# Antibody variants against a protein adenylyltransferase

The target is a protein adenylyltransferase, or possibly one domain of it. The binder is an antibody Fv with a heavy and a light chain.

Target sequence: MNDRIEIAKKFAKTIKSDDIKLIMLFGSVARGEDTEESDIDILIVSPNADDLRYKINRIAVDIILEKDEVISPHLMTEEHFNKTKNNPFLTNVLNEGVVIG

Starting Fv: VH: QVQLVQSGAEVKKPGASVKVSCKASGYTSNLNSINWMRQAPGQGLEWMGWIIHLLDMETYADKFQGRVTFTLDTSISTAYMELSRLRSDDTAVYYCARGLLKKRRGAPEKWGQGTLVTVSS VL: DVVMTQSPLSLPVTLGQPASISCRSSQSLLGDFGNNRLHWYLQKPGQSPQLLIYLASNRAWGVPDRFSGSGSGTDFTLKISRVEAEDVGVYYCMQLLHLPVTFGQGTKLEIK

Here is the predicted structure of the unmutated complex.
Amino acid sequence: MNDRIEIAKKFAKTIKSDDIKLIMLFGSVARGEDTEESDIDILIVSPNADDLRYKINRIAVDIILEKDEVISPHLMTEEHFNKTKNNPFLTNVLNEGVVIG
Amino acid sequence: QVQLVQSGAEVKKPGASVKVSCKASGYTSNLNSINWMRQAPGQGLEWMGWIIHLLDMETYADKFQGRVTFTLDTSISTAYMELSRLRSDDTAVYYCARGLLKKRRGAPEKWGQGTLVTVSS
Amino acid sequence: DVVMTQSPLSLPVTLGQPASISCRSSQSLLGDFGNNRLHWYLQKPGQSPQLLIYLASNRAWGVPDRFSGSGSGTDFTLKISRVEAEDVGVYYCMQLLHLPVTFGQGTKLEIK
Repeated sequence: MNDRIEIAKKFAKTIKSDDIKLIMLFGSVARGEDTEESDIDILIVSPNADDLRYKINRIAVDIILEKDEVISPHLMTEEHFNKTKNNPFLTNVLNEGVVIG
Repeated sequence: QVQLVQSGAEVKKPGASVKVSCKASGYTSNLNSINWMRQAPGQGLEWMGWIIHLLDMETYADKFQGRVTFTLDTSISTAYMELSRLRSDDTAVYYCARGLLKKRRGAPEKWGQGTLVTVSS
Repeated sequence: DVVMTQSPLSLPVTLGQPASISCRSSQSLLGDFGNNRLHWYLQKPGQSPQLLIYLASNRAWGVPDRFSGSGSGTDFTLKISRVEAEDVGVYYCMQLLHLPVTFGQGTKLEIK
């Protein structure tokens, strides 16, 4: 059973709002190559990303405290996402990632 | 073995600021919280807030919002708490305490020895 | 803020007898993932607090098994099966679910 995918989906459901345009799991968990020390990497795109940082980070802390799993949230404004989506980082995320919210 | 060593006692006048340091030896993981508490003479414990390096997150209890700042210098494994506009009722022992986010579910388990800050005219 | 209410606030105990301390929270401390985020500390005279019990029922490293914690939701209990002289001090419960983090008032345990 892959508990990390379930945790990522619960995190996405918990943070989801009209202010969030994309929630995507990426990195080693998305590739199925995760190890015990791997983070759960999640891209979050919102026009109001800076305003959401504290709330999202608080939920990530709760998951560390409850499940011993490290959520690594990557917050990005919609403007920044659109300007850089063809750069190497986001190209890799979009190729390997899984939309979860 | 982890130890938290705090800076020495301070005497301040009302209106001044104090900066208390908290040096951690032996463990510098970004999976730590550094909590700040205080205890006025003869009173119980009061949480002032925390800093969590992994998430670039500082949280301050509302009572201290606007007067307190937490910082962390990871290069020397030292956390700082600065409290400004001191009043006589800020006289207390100030504690730093480390929580391991993954093991004790963040419960502060290693506490510094405390730093007495006395605010008097 | 979540109010943490301890009872009793003063606890004289005969050496070798059991002791029990209650902690009640104004809101549930059961987290979304099933852990009660309630912790117990002992502050011995002149010392920093030390962690005894985390997540309601887990003993911290080095804590003797005569200490136990129980409870869920809003009602929690710390028990000492046989009080020893080294157990003297002030006991605090602390919740780490709702910000700001809050402590109970403390229970002073003394040998009578």

Residues are numbered sequentially along each chain, not by an antibody scheme. The site centres on a target helix spanning Y54 to K67, which presents the hydrophobic V61, I64 and L65. It continues through a loop (D68, E69, V70) into a strand (I71 to P73), and includes an acidic loop from E36 to D39.

All structures and outcomes here come from computation, not from experiment. Each design is made from the best one so far, called the parent, and compared with it.

## 1. Heavy T59R + light F33Y

These mutations sit in CDR-H2 and CDR-L1. The starting Fv cannot be placed reliably on the target, so the contacts of the old residues are unknown. Swapping in the pair is predicted to leave the Fv a weaker binder. The variant's placement is also uncertain, leaving no contacts to explain the result.

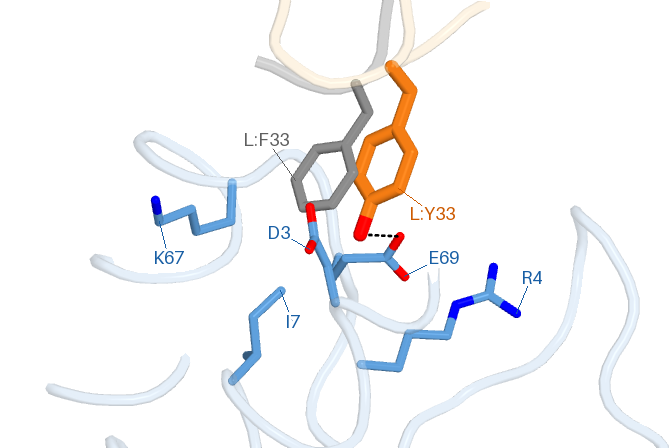
Light F33Y near target D3, R4, I7, K67 and E69, with the parent laid onto the variant's pose, the old side chain gray, the new one orange and target residues blue. These views use one predicted model apiece and draw its polar contacts as dashes; the text counts only contacts that most of the models share.

## 2. Light R37I

Again on the starting Fv, a CDR-L1 arginine with unknown contacts becomes a branched, hydrophobic isoleucine. The R37I change seems to hurt predicted binding. Losing a positive charge could matter at such an acidic site, but there is no dependable pose to support that inference.

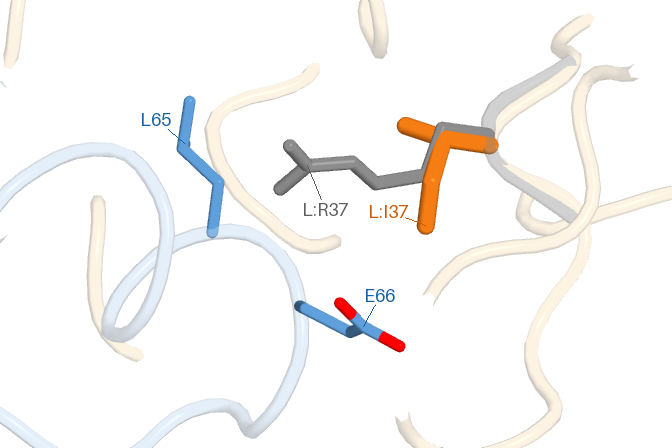
Light R37I near target L65 and E66, with the parent laid onto the variant's pose.

## 3. Heavy L54F

A CDR-H2 leucine, also without assigned contacts, becomes phenylalanine. Put simply, L54F is expected to make this Fv stick to the target more tightly. The complex now has a defined pose, although the ring only grazes target I64. A larger hydrophobic side chain may help seat the loop, but so slight a contact does not fully explain the gain. This design becomes the parent.

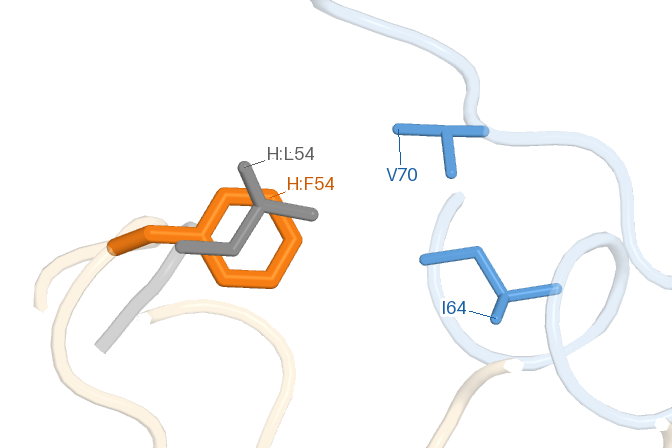
Heavy L54F with target I64 and V70.

## 4. Heavy M57D + heavy K103N

In the parent, heavy M57 in CDR-H2 lies against target Y54, N57, R58 and V61, while heavy K103 in CDR-H3 just brushes target D68. Bearing both substitutions, the Fv is predicted to bind less strongly, and its pose becomes uncertain. Aspartate may be too short and polar to cover the helix as methionine does, though its effect cannot be separated from the loss of the lysine.

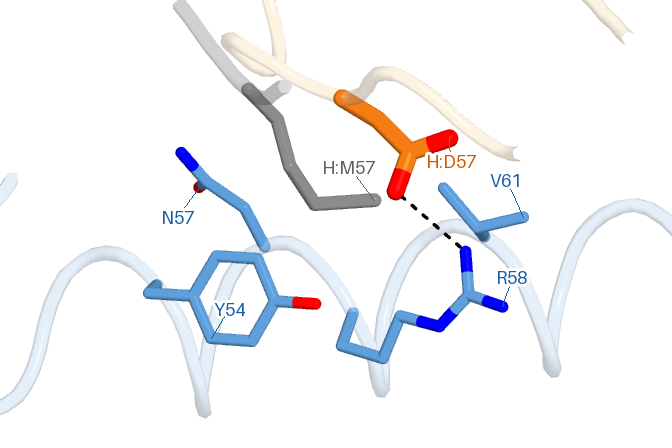
Heavy M57D with target Y54, N57, R58 and V61.

## 5. Heavy M57T

Here the same methionine, covering target Y54, N57, R58 and V61, changes alone. Swapping in M57T is expected to leave the Fv a weaker binder. Once more, no reliable pose emerges. Threonine is uncharged, so the likely problem is that a small, partly polar side chain offers the helix too little hydrophobic surface. The parent keeps its methionine.

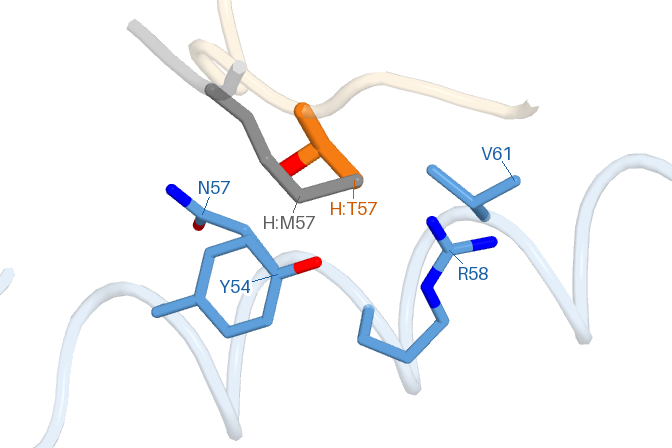
Heavy M57T with target Y54, N57, R58 and V61.

## 6. Light F33E

Light F33 in CDR-L1 rests against target K67. In the prediction, the F33E change seems to hurt, and the Fv loses its defined placement. Glutamate could in principle pair with that lysine, but target K67 is flanked by the acidic E66 and D68. Repulsion and the loss of the ring's packing may outweigh any attraction.

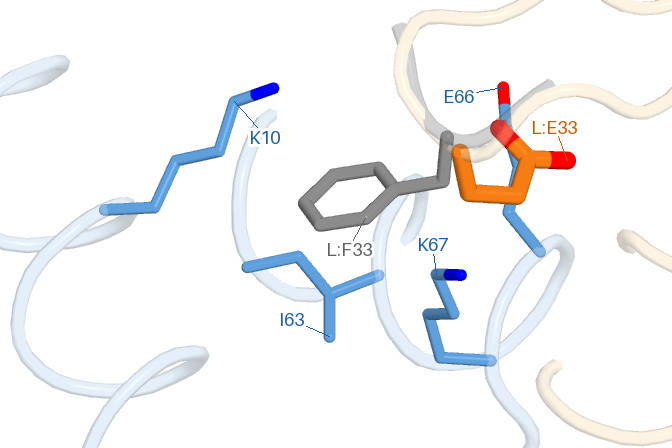
Light F33E near target K10, I63, E66 and K67, with the variant laid onto the parent's pose.

## 7. Heavy I52N + light R37P

Heavy I52 in CDR-H2 touches target V61, and light R37 lies along target L65 and E66. Put simply, the pair makes the modelled Fv stick far less tightly, with no trustworthy pose. Asparagine puts a polar group at a hydrophobic contact, while proline removes a charge and may distort CDR-L1. Either or both could be responsible.

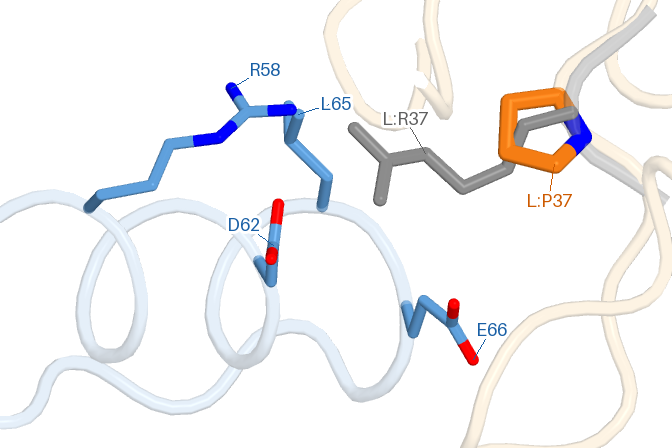
Light R37P near target R58, D62, L65 and E66, with the variant laid onto the parent's pose.

## 8. Light R37K

The arginine lying along target L65 and E66 becomes lysine, which keeps the charge on a smaller end group. Bearing R37K, the Fv is predicted to bind more strongly. Light K37 donates a hydrogen bond to the backbone of target L65 and forms a salt bridge with target D68.

Nearby, light N35 gains a hydrogen bond to target D68, and the bond from light D32 to target E66 becomes backbone to backbone, although light L99 loses contact with target R58. Lysine probably fits the end of the helix better, where backbone carbonyls and an aspartate both welcome a positive charge. This design becomes the parent.

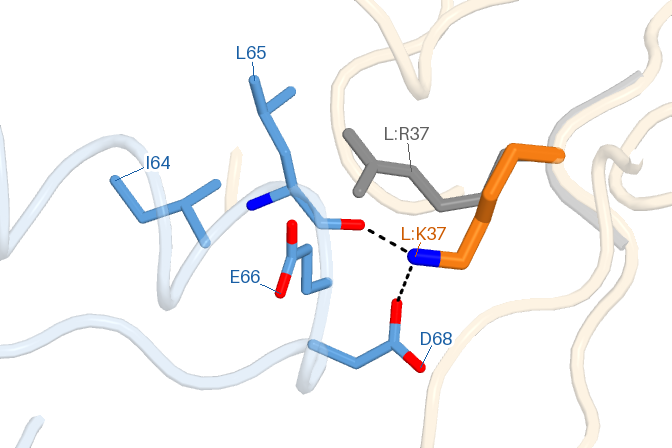
Light R37K near target I64, L65, E66 and D68, with the parent laid onto the variant's pose.

## 9. Heavy F54L + heavy R104K

In this parent, heavy F54 sits against target V70, while heavy R104 in CDR-H3 has no consistent partner on the target. Swapping in both mutations is predicted to leave a weaker binder. Neither new residue holds a lasting contact. Heavy L55 loses target P73 and heavy M57 loses target Y54 and R58, though heavy W50 picks up target V61. Removing the ring probably loosens CDR-H2, in line with design 3, but R104K may contribute.

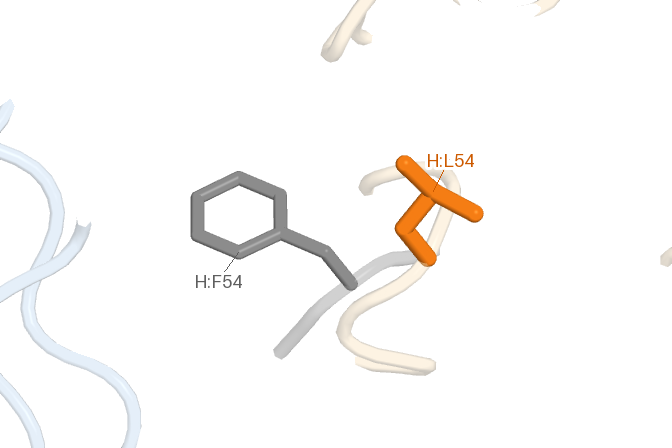
Heavy F54L, with the parent laid onto the variant's pose and no target residue near enough to draw.

## 10. Light L97M

Light L97 in CDR-L3 touches target E66. The L97M change seems to hurt computed binding. Methionine touches the same residue, so the contacts do not explain the loss. Its more flexible side chain may cost more to hold in place.

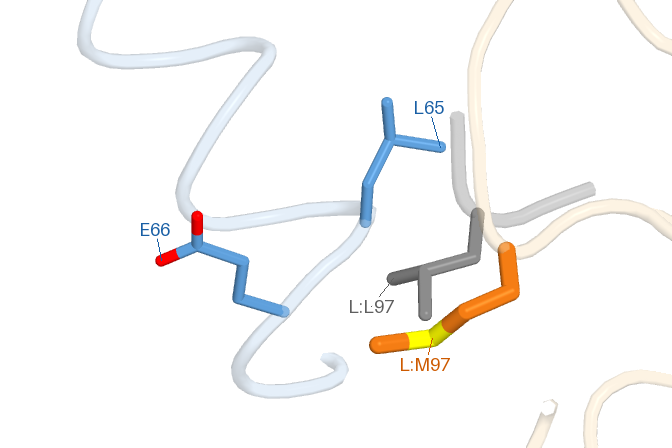
Light L97M with target L65 and E66.

## 11. Light G31R

Light G31 in CDR-L1 makes only a glancing contact with target E66. Put simply, G31R is expected to make the Fv stick less tightly. The arginine does lie against target E66, but neighbouring light D32 loses its backbone hydrogen bond and packing with that residue, and light F33 loses target I7. Glycine's small size or backbone freedom may be what lets this loop sit close.

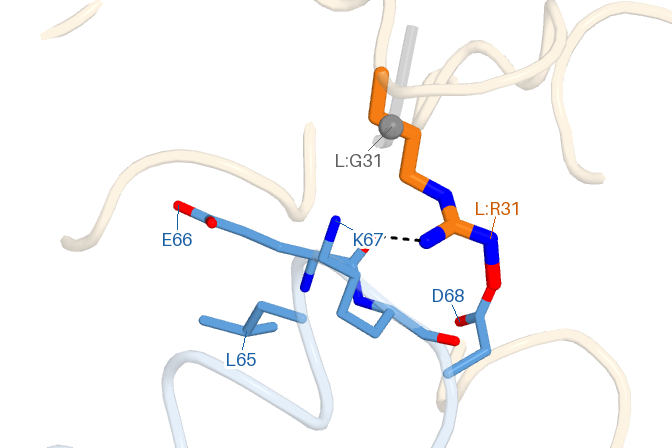
Light G31R with target L65, E66, K67 and D68.

## 12. Heavy L55D + light N35Q

Heavy L55 in CDR-H2 nestles against target N57 and P73 and makes a backbone hydrogen bond to that asparagine. Light N35 in CDR-L1 hydrogen-bonds to target D68. Bearing both substitutions, the Fv is predicted to bind far less strongly and can no longer be placed with confidence. Aspartate brings a charge into a partly hydrophobic contact, and the longer glutamine may misalign a hydrogen bond. Their shares of the loss are unknown.

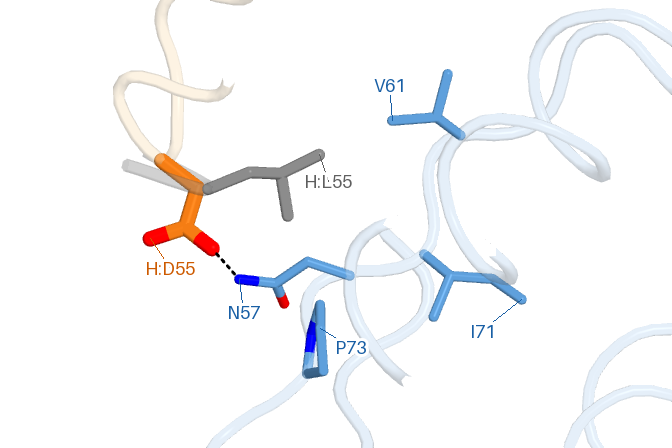
Heavy L55D with target N57, V61, I71 and P73.

## 13. Heavy F54Y + light F33M

The parent is still design 8, where heavy F54 contacts target V70 and light F33 contacts target N2, I7 and K67. Swapping in this pair is predicted to leave the Fv a far stronger binder. Heavy Y54 lies against target I64 and V70 and hydrogen-bonds to the backbone of target I71. Light M33 rests on target K67 and D68.

Tyrosine keeps the ring and adds a hydroxyl, which plausibly anchors it to the target strand. Neither mutation is tested alone, however, so the credit belongs to the pair. Both are carried forward.

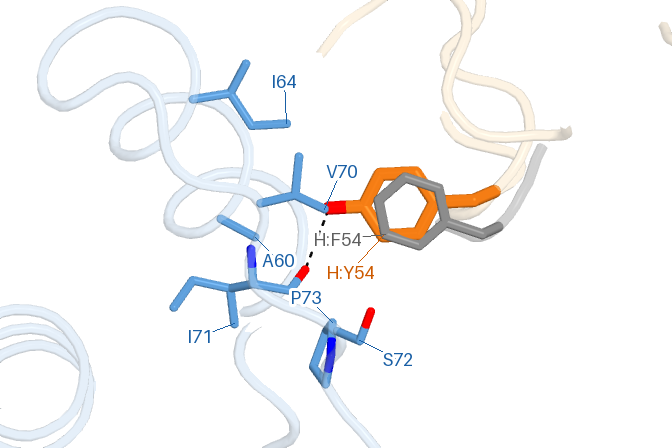
Heavy F54Y with target A60, I64, V70, I71, S72 and P73.

## 14. Light K37R

Light K37, which bonds to the backbone of target L65 and pairs with target D68, returns to arginine. The K37R change seems to hurt predicted binding. Arginine keeps the hydrogen bond and leans on target L65, but the salt bridge is gone. Heavy K102 also loses its bond to the backbone of target S38, and light D32 and M33 lose packing with target E66 and D68, respectively. Together with design 8, this suggests that shape matters here as well as charge.

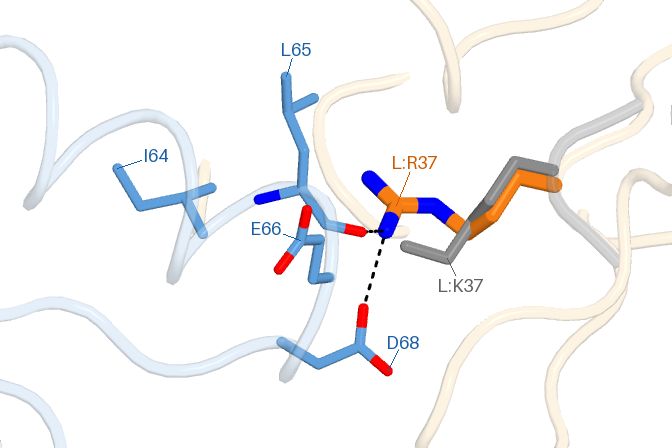
Light K37R with target I64, L65, E66 and D68.

## 15. Heavy L31K + heavy M57I

Heavy L31 in CDR-H1 only skims target D39 and V70, while heavy M57 covers target Y54, N57, R58 and V61. Put simply, the two mutations make the modelled Fv stick more tightly. Heavy K31 forms a salt bridge with target D39 and lies against target V70, and heavy I57 keeps methionine's partners.

Heavy I52 gains contact with target V61, and heavy L55 gains contact with target A60 and a backbone hydrogen bond to target N57. In exchange, heavy Y54 loses target I64, and target D68 loses its salt bridge with heavy R105 and its contact with light M33. The new charge pair is a plausible source of the gain, but the less flexible isoleucine may also help. This design becomes the parent.

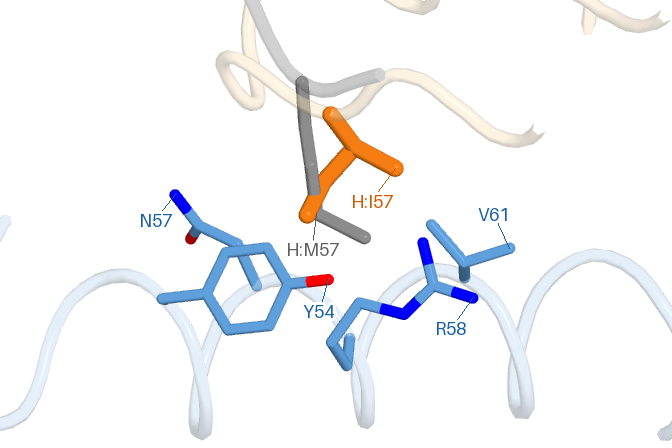
Heavy M57I with target Y54, N57, R58 and V61.

## 16. Heavy L101V

Heavy L101 in CDR-H3 presses against target I64. Bearing L101V, the Fv is predicted to bind less strongly. Valine touches both target I64 and V70, so lost partners do not account for the result. The shorter side chain may fill the space less well.

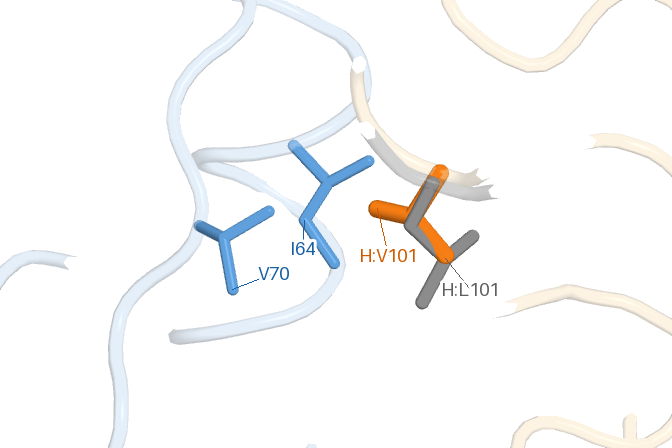
Heavy L101V with target I64 and V70.

## The best design

Design 15 ranks highest, with a confident modelled interface and far better predicted binding than the starting Fv. Relative to the start, it carries heavy L31K + L54Y + M57I and light F33M + R37K.

Its sequence: VH: QVQLVQSGAEVKKPGASVKVSCKASGYTSNKNSINWMRQAPGQGLEWMGWIIHYLDIETYADKFQGRVTFTLDTSISTAYMELSRLRSDDTAVYYCARGLLKKRRGAPEKWGQGTLVTVSS VL: DVVMTQSPLSLPVTLGQPASISCRSSQSLLGDMGNNKLHWYLQKPGQSPQLLIYLASNRAWGVPDRFSGSGSGTDFTLKISRVEAEDVGVYYCMQLLHLPVTFGQGTKLEIK

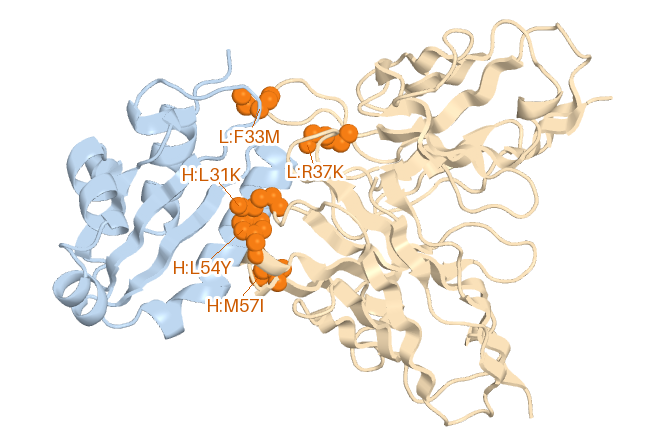
The whole final complex, with the target pale blue, the binder pale orange and the side chains that differ from the start as orange spheres.

## What the target wants

The predictions favor hydrophobic cover over the target helix. Heavy I52 and I57 meet target V61, heavy L101 meets target I64, heavy W50 and light L99 meet target L65, and heavy L55 spans target A60 and P73. At heavy 54 they favor an aromatic ring, with tyrosine able to reach the backbone of target I71.

Around that patch, they favor positive charges and hydrogen-bond donors facing the acidic loops. Lysine at light 37 has the clearest support and shares target D68 with light N35. Heavy K31 and K102 pair with target D39 and E69, respectively, while light D32 and M33 engage target K67.

The predictions disfavor short polar residues at heavy 57, glutamate at light 33, and arginine at light 31 or 37. Polar replacements at heavy 52 and 55 also look risky, though they appear only in paired mutations. Leucine is preferred to valine at heavy 101 and to methionine at light 97, so even a conservative swap that keeps its contacts can lower predicted binding.